The target was a soluble ligand binding domain-containing protein from a Verrucomicrobiota bacterium, and the sequence used may represent just one of its domains. The binding site lay mostly on β-strands, with adjoining loops and the C-terminal segment.

Target sequence: MNSSLARTVLRARRLIPLFILSGFLSSCGGVGWESHVYLRHNQNVPSSSVVAVVGKIKGVAVVSPPAKNLPPDTVVNNVQVKRGDVIAVVMFPTPAGLKSRLSSIIVGTQTQSVDGKTFVKELADKLQKKFGEPSKSPQVVRSVKETGS

The binder was a 74-residue minibinder built from strands and helices.

Starting design: MGEINAQIVKIDGRLYRLTAIYRDEDGNLQGLAIEVEVDENLDIDAILSRFPLSDENRRRIARLMKELVKEVLS

The predicted pose of the binder on its target:
């Protein structure tokens, strides 16, 4: 038994999947937009419900649906959506993720424009209405681009 | 080779959320998220080894997340 290694991995696995907040790099040159929808206590997030919610936005198309055959310990699923030239991803917890205490749906885009910000905001607001803790309104923030690549 | 965006978010106490938005090998926009206690023992590489990432994406996401963690620890 590598109890220190096992404890480190288990601690990380128990806390995976989880979530950002801004460090130094997140404020330095942001090139996209991100918003976090904090879930209500005990809130299920079925893939079909996520797709239905984003589909209520006029002009939105699902480009890549949520994966159907995820390994059972997978903690996040994704749906890729498009409106006009803006592509966004909606990252949401699986049932395994909820058991691992994942507490948010995350909406993000790599599109820097106002259209990207607006799309992320609209997605987050719709997901907030369906799934979000009423006392915790989502904010749209810049994401940090990889430097030096 | 696609652009990668990442962020670190403080949740509570020493608990932080790290996310990445990236393009997979098929060009599809994907996201991942982890919640971790940020301390000197945090092993980002070990955590990311369990995600179905290409070697290139794993290396790049790990590097960016380590930079974000470093700023939190400083």
């Amino acid at each position: 038994m590598n109890s220190s290694l096992a404890r480190t991995v288990l601690r990380a696995r128990r806390l995976i999947p989880l979530f950002i907040l801004s460090g130094f790099l997140s404020s330095c040159g942001g090139v996209g937009w991100e918003s976090h929808v904090y879930l209500r206590h005990n809130q299920n997030v079925p893939s079909s419900s996520v797709v239905a919610v984003v589909g209520k936005i006029k002009g939105v198309a699902v480009v890549s649906p949520p994966a159907k055959n995820l390994p059972p310990d997978t903690v996040v699923n994704n749906v890729q959506v498009k409106r006009g030239d803006v592509i966004a991803v909606v990252m949401f917890p699986t049932p395994a993720g909820l058991k691992s205490r994942l507490s948010s749906i995350i909406v993000g885009t790599q599109t820097q424009s106002v259209d990207g910000k607006t799309f992320v905001k609209e997605l987050a607001d719709k997901l907030q209405k369906k799934f979000g803790e009423p006392s915790k309104s989502p904010q749209v923030v810049r994401s940090v681009k990889e430097t030096g690549s | 080779m696609g652009e990668i965006n990442a962020q670190i978010v403080k949740i509570d106490g020493r608990l932080y959320r790290l996310t990445a938005i990236y393009r997979d090998e098929d060009g599809n926009l994907q996201g991942l998220a982890i919640e971790v206690e940020v301390d000197e023992n945090l092993d980002i590489d070990a955590i990311l080894s369990r995600f179905p990432l290409s070697d290139e994406n794993r290396r790049r996401i790990a590097r960016l997340m380590k930079e974000l963690v470093k700023e939190v620890l400083s």

All structures and binding effects described here came from computation, and none should be taken as an experimental measurement.

At the start, the binder's first strand paired with the target's backbone at V144 and E146. Its second strand lay against target E34, H36 and I106, its third reached target N78, Q80 and V89, and its second helix met target E146. Each variant was made from, and compared with, the incumbent, meaning the best design up to that point. Mutations always refer to the binder.

## Variant 1: R50V

R50V, in the first helix, underperformed the starting design in silico by a wide margin. The arginine had made no lasting contact with the target, yet with valine the complex could not be modelled reliably. The contacts did not explain this, although β-branched valine is generally a poor helix former.

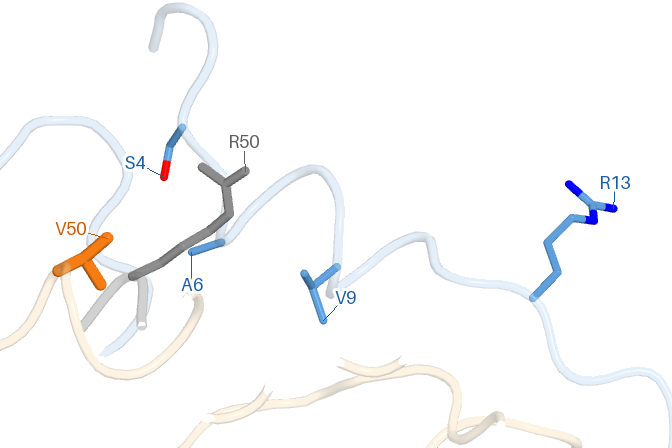
R50V with target S4, A6, V9 and R13, showing the old side chain in gray, the new one in orange and target residues in blue. In every panel, a dashed line is a polar contact in that particular model; a bond that most other predictions lack is treated as absent in the text.

## Variant 2: I21K, L29M, R60V

With I21K, L29M and R60V, predicted affinity was much lower. Binder I21 had packed against target E34, V89 and G108, L29 had nestled among target Q80, I87, A88, V89 and Q110, and R60 had formed a salt bridge with target E146. No dependable binding mode emerged. A lysine on a largely nonpolar patch and a lost charge pair were both plausible causes.

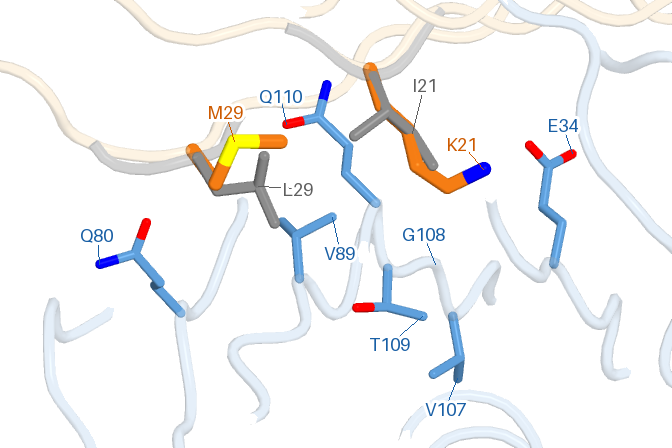
I21K and L29M laid onto the earlier pose, near target E34, Q80, V89 and Q110.

## Variant 3: N5I, Q7E, E35V

The combination of N5I, Q7E and E35V was predicted to be severely damaging. Binder N5 had hydrogen-bonded to target Q110 and S143, which an isoleucine side chain cannot do. Q7 had rested against target E34 and bonded to the backbone of target R142, while E35 had only grazed the target. The variant's placement was uncertain, and the three effects could not be separated.

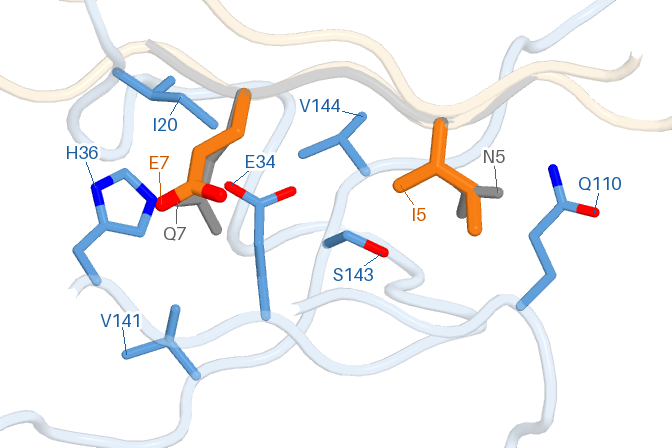
N5I and Q7E overlaid on the earlier pose, with target E34, Q110 and S143.

## Variant 4: V9E, L64E

V9E with L64E greatly underperformed in silico. Binder V9 had touched target F19, and L64 had leaned on target E146. Both nonpolar side chains became acids, and no credible complex remained. Glutamate would be expected to suit neither an aromatic ring nor another carboxylate, so either mutation could have contributed.

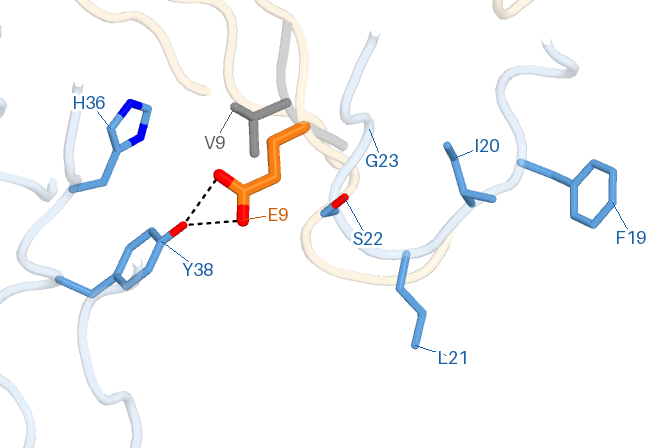
V9E with target F19, I20, H36 and Y38.

## Variant 5: A6E

Predicted affinity fell sharply with A6E. Binder A6 had paired with target V144 through a main-chain hydrogen bond, which glutamate could in principle also make. The bound arrangement nevertheless became unreliable, suggesting that a long, charged side chain did not fit where the two strands met.

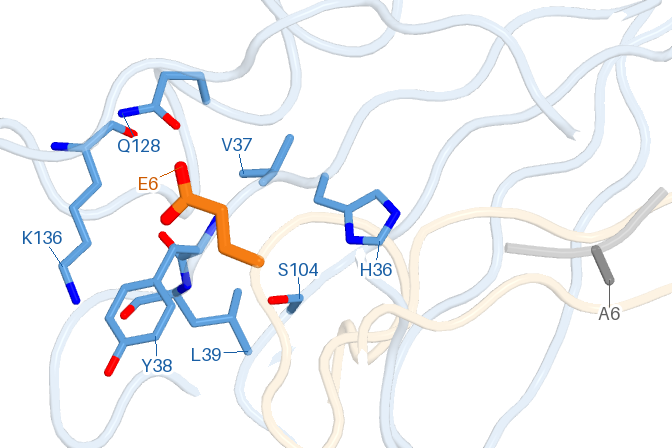
A6E superimposed on the earlier pose, with target H36, V37, Y38 and L39.

## Variant 6: R23H, R60I, E71D

R23H, R60I and E71D together underperformed in silico. Binder R23 had only brushed target Q80 and Q110, and E71 had no consistent partner on the target. The clearest casualty was the salt bridge from binder R60 to target E146, which isoleucine cannot form. This remained only a candidate explanation, since three residues changed and the resulting structure was uncertain.

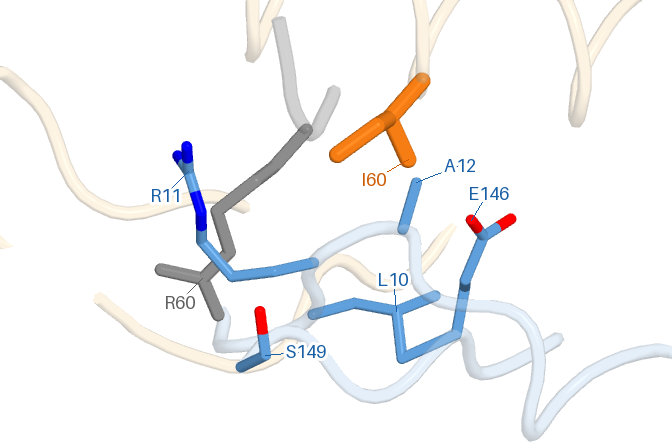
R60I with target R11, E146 and S149.

## Variant 7: Q7E

On its own, Q7E was predicted to be highly damaging, and it left the docking unresolved. The glutamine had sat against target E34 and hydrogen-bonded to the backbone of target R142. Glutamate has nearly the same shape, but it lacks the amide's hydrogen-bond donor and is negatively charged, so repulsion from target E34 was a reasonable inference. This mutation could have sufficed to explain variant 3.

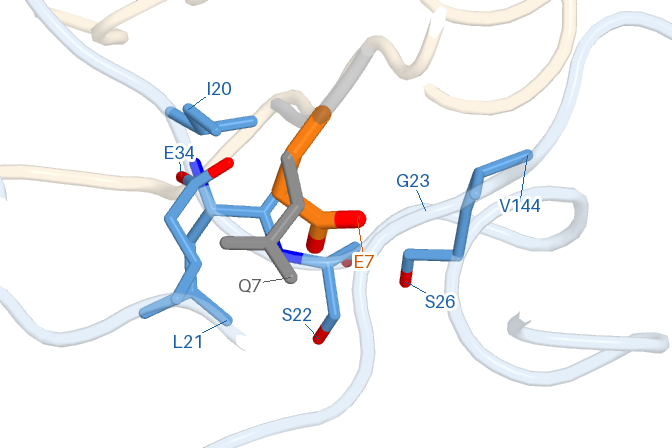
Q7E placed on the earlier pose, with target I20, E34 and V144.

## Variant 8: E35L

E35L gave a far lower predicted affinity. The glutamate, in the third strand, had made only glancing contact with target A12, L15, R101 and S103, yet leucine left no trustworthy complex. Such faint contacts hardly accounted for the loss, though a polar or acidic group may have been preferred near the target's arginine and serine.

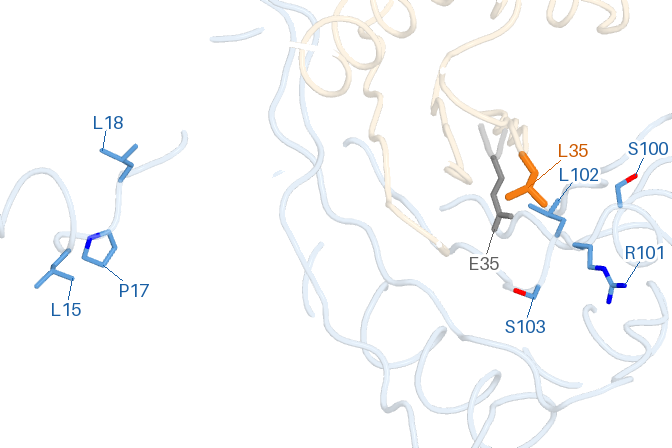
E35L with target L15, R101, L102 and S103.

## Variant 9: E3D

E3D outperformed the starting design in silico. In the binder's N-terminal loop, glutamate had touched target Q110 and K145, with a backbone hydrogen bond to Q110. Aspartate kept that bond, formed a salt bridge with target K145, packed against T147 and bonded to the backbone of G148. The shorter side chain apparently placed the same charge more usefully, and the binder also shifted on the target. This variant became the incumbent.

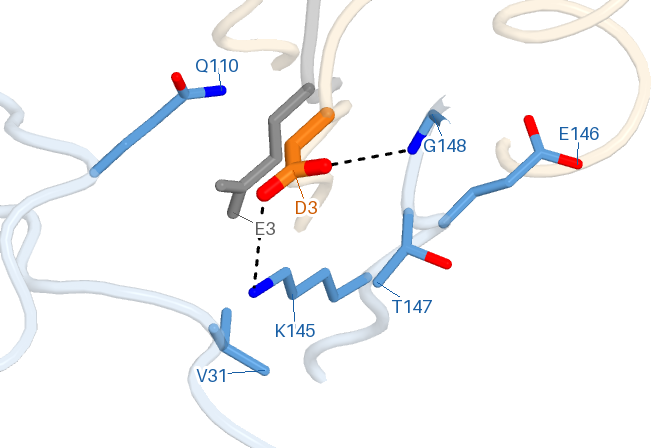
E3D with target Q110, K145, T147 and G148.

## Variant 10: I4V, R23L, L29E

Adding I4V, R23L and L29E to the new incumbent was predicted to be very damaging, and no clear binding mode survived. Binder I4 had paired with the backbone of target E146, and R23 had scarcely reached target Q110. L29 had covered target I87, A88 and V89, a nonpolar surface where burying a carboxylate should be costly. L29E was therefore the likeliest cause, but it was not tested alone.

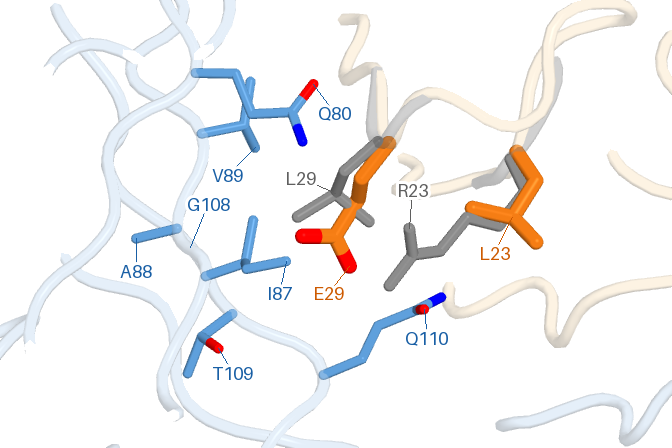
L29E and R23L laid onto the earlier pose, near target Q80, I87, V89 and Q110.

## Variant 11: A6V, E35D, R50W

A6V, E35D and R50W together outperformed the incumbent in silico by a wide margin. Binder V6 kept alanine's backbone pairing with target V144. In the incumbent, E35 had touched target L102 and hydrogen-bonded to S103. D35 retained these contacts and added packing and a main-chain hydrogen bond with target R101. W50 also packed against R101, whereas the arginine it replaced had no regular partner.

Aromatic rings often sit favorably against arginine, so engaging target R101 plausibly helped. Elsewhere, binder N5 gained contacts with target S143 and K145, and Q7 with target V141. No single mutation could be credited, and all three were carried forward.

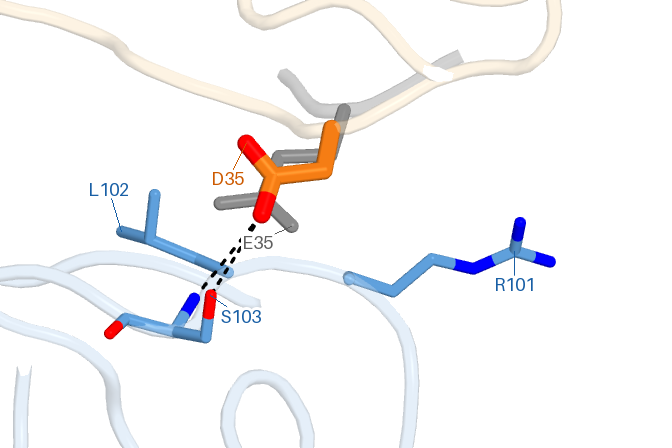
E35D with target R101, L102 and S103, the old binder laid onto the new pose.

## Variant 12: L64D

Predicted affinity was lower with L64D. Leucine had packed against target E146, but aspartate made no persistent contact. Binder D3 also lost target T147 and G148, and Q7 lost target V141. As with the glutamate in variant 4, an acid here probably removed nonpolar packing while bringing like charges together.

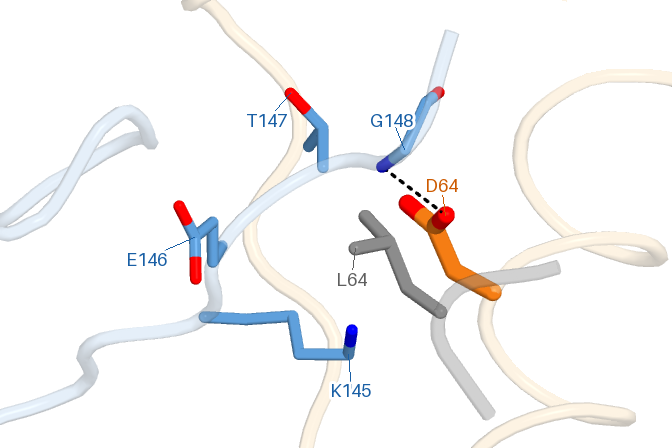
L64D with target K145, E146, T147 and G148.

## Variant 13: D3E, I21E, D35T

The variant carrying D3E, I21E and D35T underperformed badly in silico and could not be positioned with any certainty. D3E reversed the advantageous mutation of variant 9. I21E put a charge where isoleucine had packed against target V89, M91, G108 and Q110, and D35T removed the acid beside target R101 and S103. Any of these could have contributed.

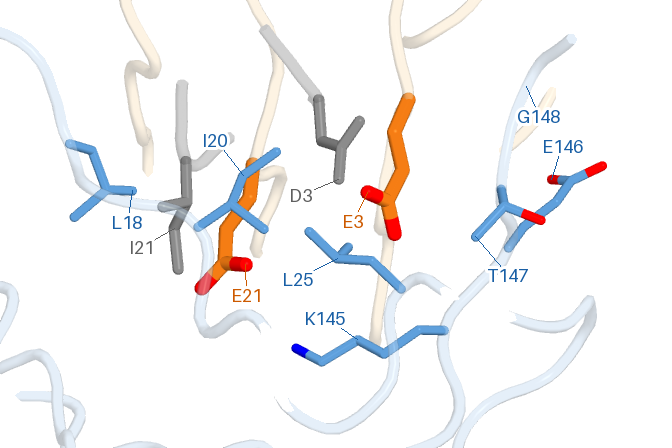
I21E and D3E with target L18, I20, K145 and T147.

## Variant 14: I4N, Y22F

I4N paired with Y22F was predicted to be strongly damaging. Binder I4 had bonded to target E146 through the main chain, and Y22 had only skimmed target Q110. These contacts did not explain why the modelled complex lost definition. Asparagine favors strands less than isoleucine does, which may have weakened the pairing.

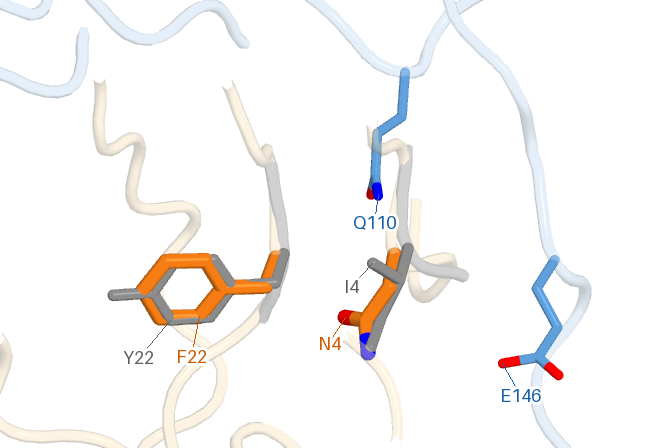
I4N and Y22F overlaid on the earlier pose, with target Q110 and E146.

## Variant 15: W50D

W50D lowered predicted affinity greatly. Tryptophan had packed against target R101, whereas aspartate found no stable partner despite its complementary charge. The binder moved: Q7 and V9 lost target V141, R17 lost target L102, and Q7 came to rest against target E34. Taken with R50V, this suggested that position 50 needed a large side chain, and that charge could not replace the ring's reach and surface.

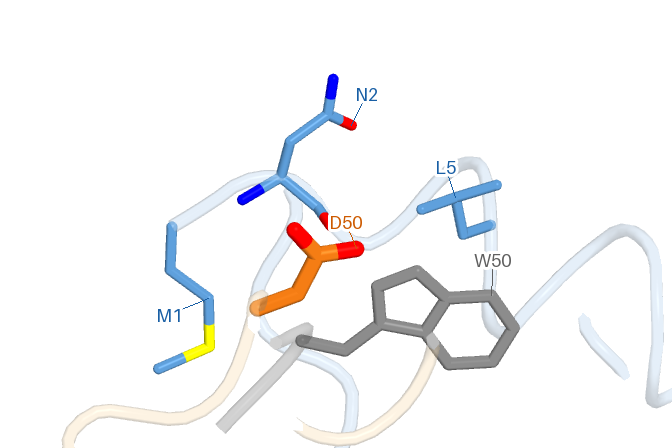
W50D with target M1, N2 and L5, the old binder laid onto the new pose.

## Variant 16: D3E, I21F, R60K

With D3E, I21F and R60K, predicted affinity was again far below the incumbent's. Binder E3 kept only the backbone bond to target Q110, losing K145, T147 and G148. F21 still covered target V89, M91 and G108, but traded Q110 for E34. K60 reproduced neither arginine's salt bridge nor its backbone bond to target E146. The binder shifted, and its Q7 and V9 left target V141. Substitutions that looked conservative thus shed specific contacts, though their separate costs were unknown.

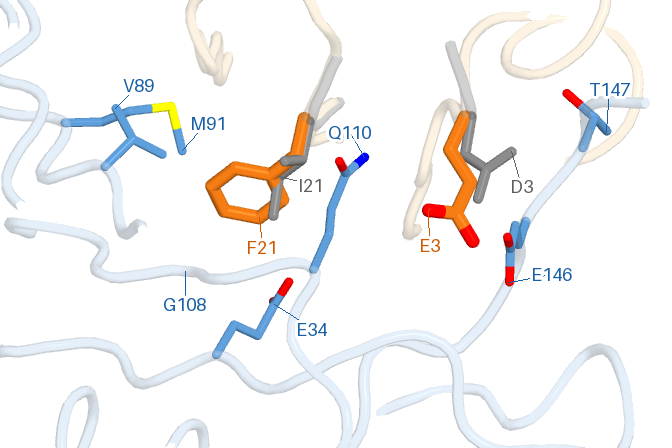
I21F and D3E with target E34, V89, M91 and Q110, the old binder laid onto the new pose.

## Variant 17: V9T, I34T

V9T with I34T was predicted to be advantageous. Binder V9 had packed against target H36 and V141, while T9 kept H36 and exchanged V141 for P138 and Q139. Binder I34 had packed against target R101, while T34 hydrogen-bonded to its backbone. Threonine keeps the β-branching that suits strands and adds a hydroxyl, which may have fitted these partly polar surroundings.

Binder Q7 gained packing against target E34 and V140 and a hydrogen bond to E34, but lost V141 and R142. Binder N5 lost its bond to target S143. Both mutations entered the incumbent, their individual effects unresolved.

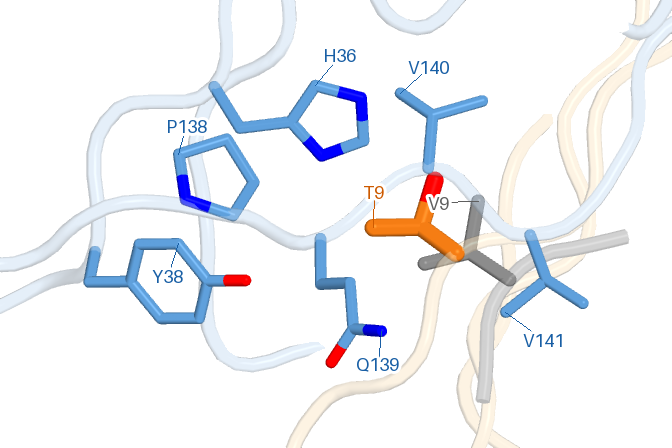
V9T with target H36, P138, Q139 and V141.

## Variant 18: Q30T, G31L

Q30T and G31L together underperformed heavily in silico. Position 30 made only marginal contact before and after. Binder G31 had formed a backbone hydrogen bond to target N78, whereas L31 instead packed against target V89, M91 and I106. The binder shifted, losing Q7's bond to target E34, Q7's contact with target V140 and I8's backbone pairing with target V141. The added bulk probably displaced it, so new hydrophobic contact came at the expense of strand pairing.

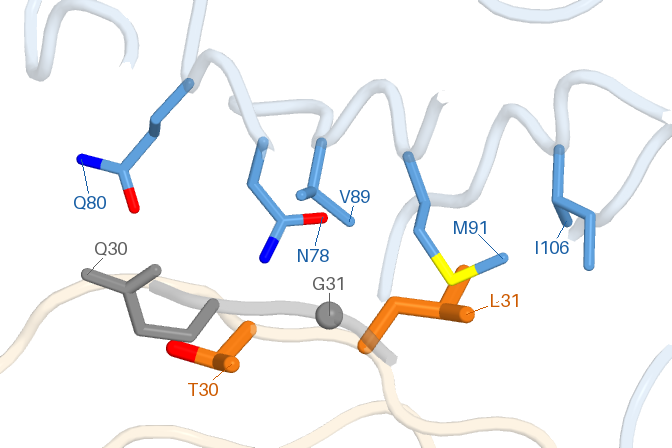
G31L and Q30T with target N78, V89, M91 and I106.

## The final design

Variant 17 was the best design overall, carrying E3D, A6V, V9T, I34T, E35D and R50W. It far outperformed the start in silico, and its interface was modelled with confidence.

Final sequence: MGDINVQITKIDGRLYRLTAIYRDEDGNLQGLATDVEVDENLDIDAILSWFPLSDENRRRIARLMKELVKEVLS

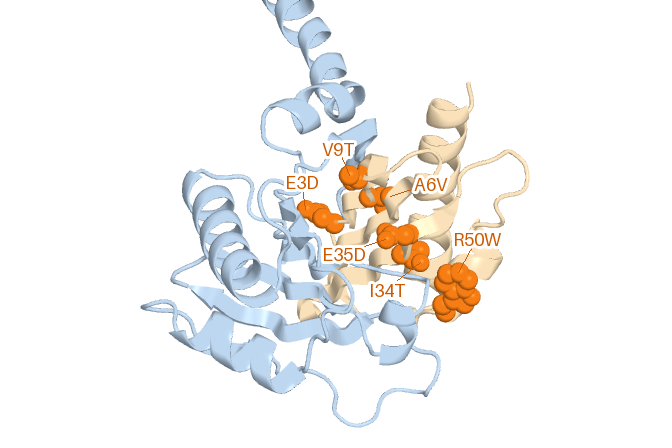
The final complex, with the target in pale blue, the binder in pale orange and side chains that differ from the start as orange spheres.

## What the target asked of a binder

The predictions favored a first strand in which binder I4, V6, I8 and K10 paired with the target's backbone from Q139 to E146. Around that pairing they preferred a short acid at binder position 3 for target K145, and a neutral amide at 7 beside target E34. Binder R60 and R63 formed salt bridges with target E146, with nonpolar L64 packed alongside.

Across the sheet, the favored designs kept aliphatic I21 and L29 on the patch around target I87, V89 and M91, and left glycine at 31 by target N78. Binder R17 and T19 hydrogen-bonded to target H36 and E34, respectively, but were never varied. At the target's R101–S103 loop, the predictions favored a large aromatic at binder position 50 with aspartate at 35. Threonines at 9 and 34 were favored as a pair.

The clearest things to avoid, judged from single mutations, were acids at binder positions 6, 7 and 64, valine or aspartate at 50, and leucine at 35. Combined mutations also argued, less directly, against charges at 21 and 29, replacing R60, and adding bulk at 31.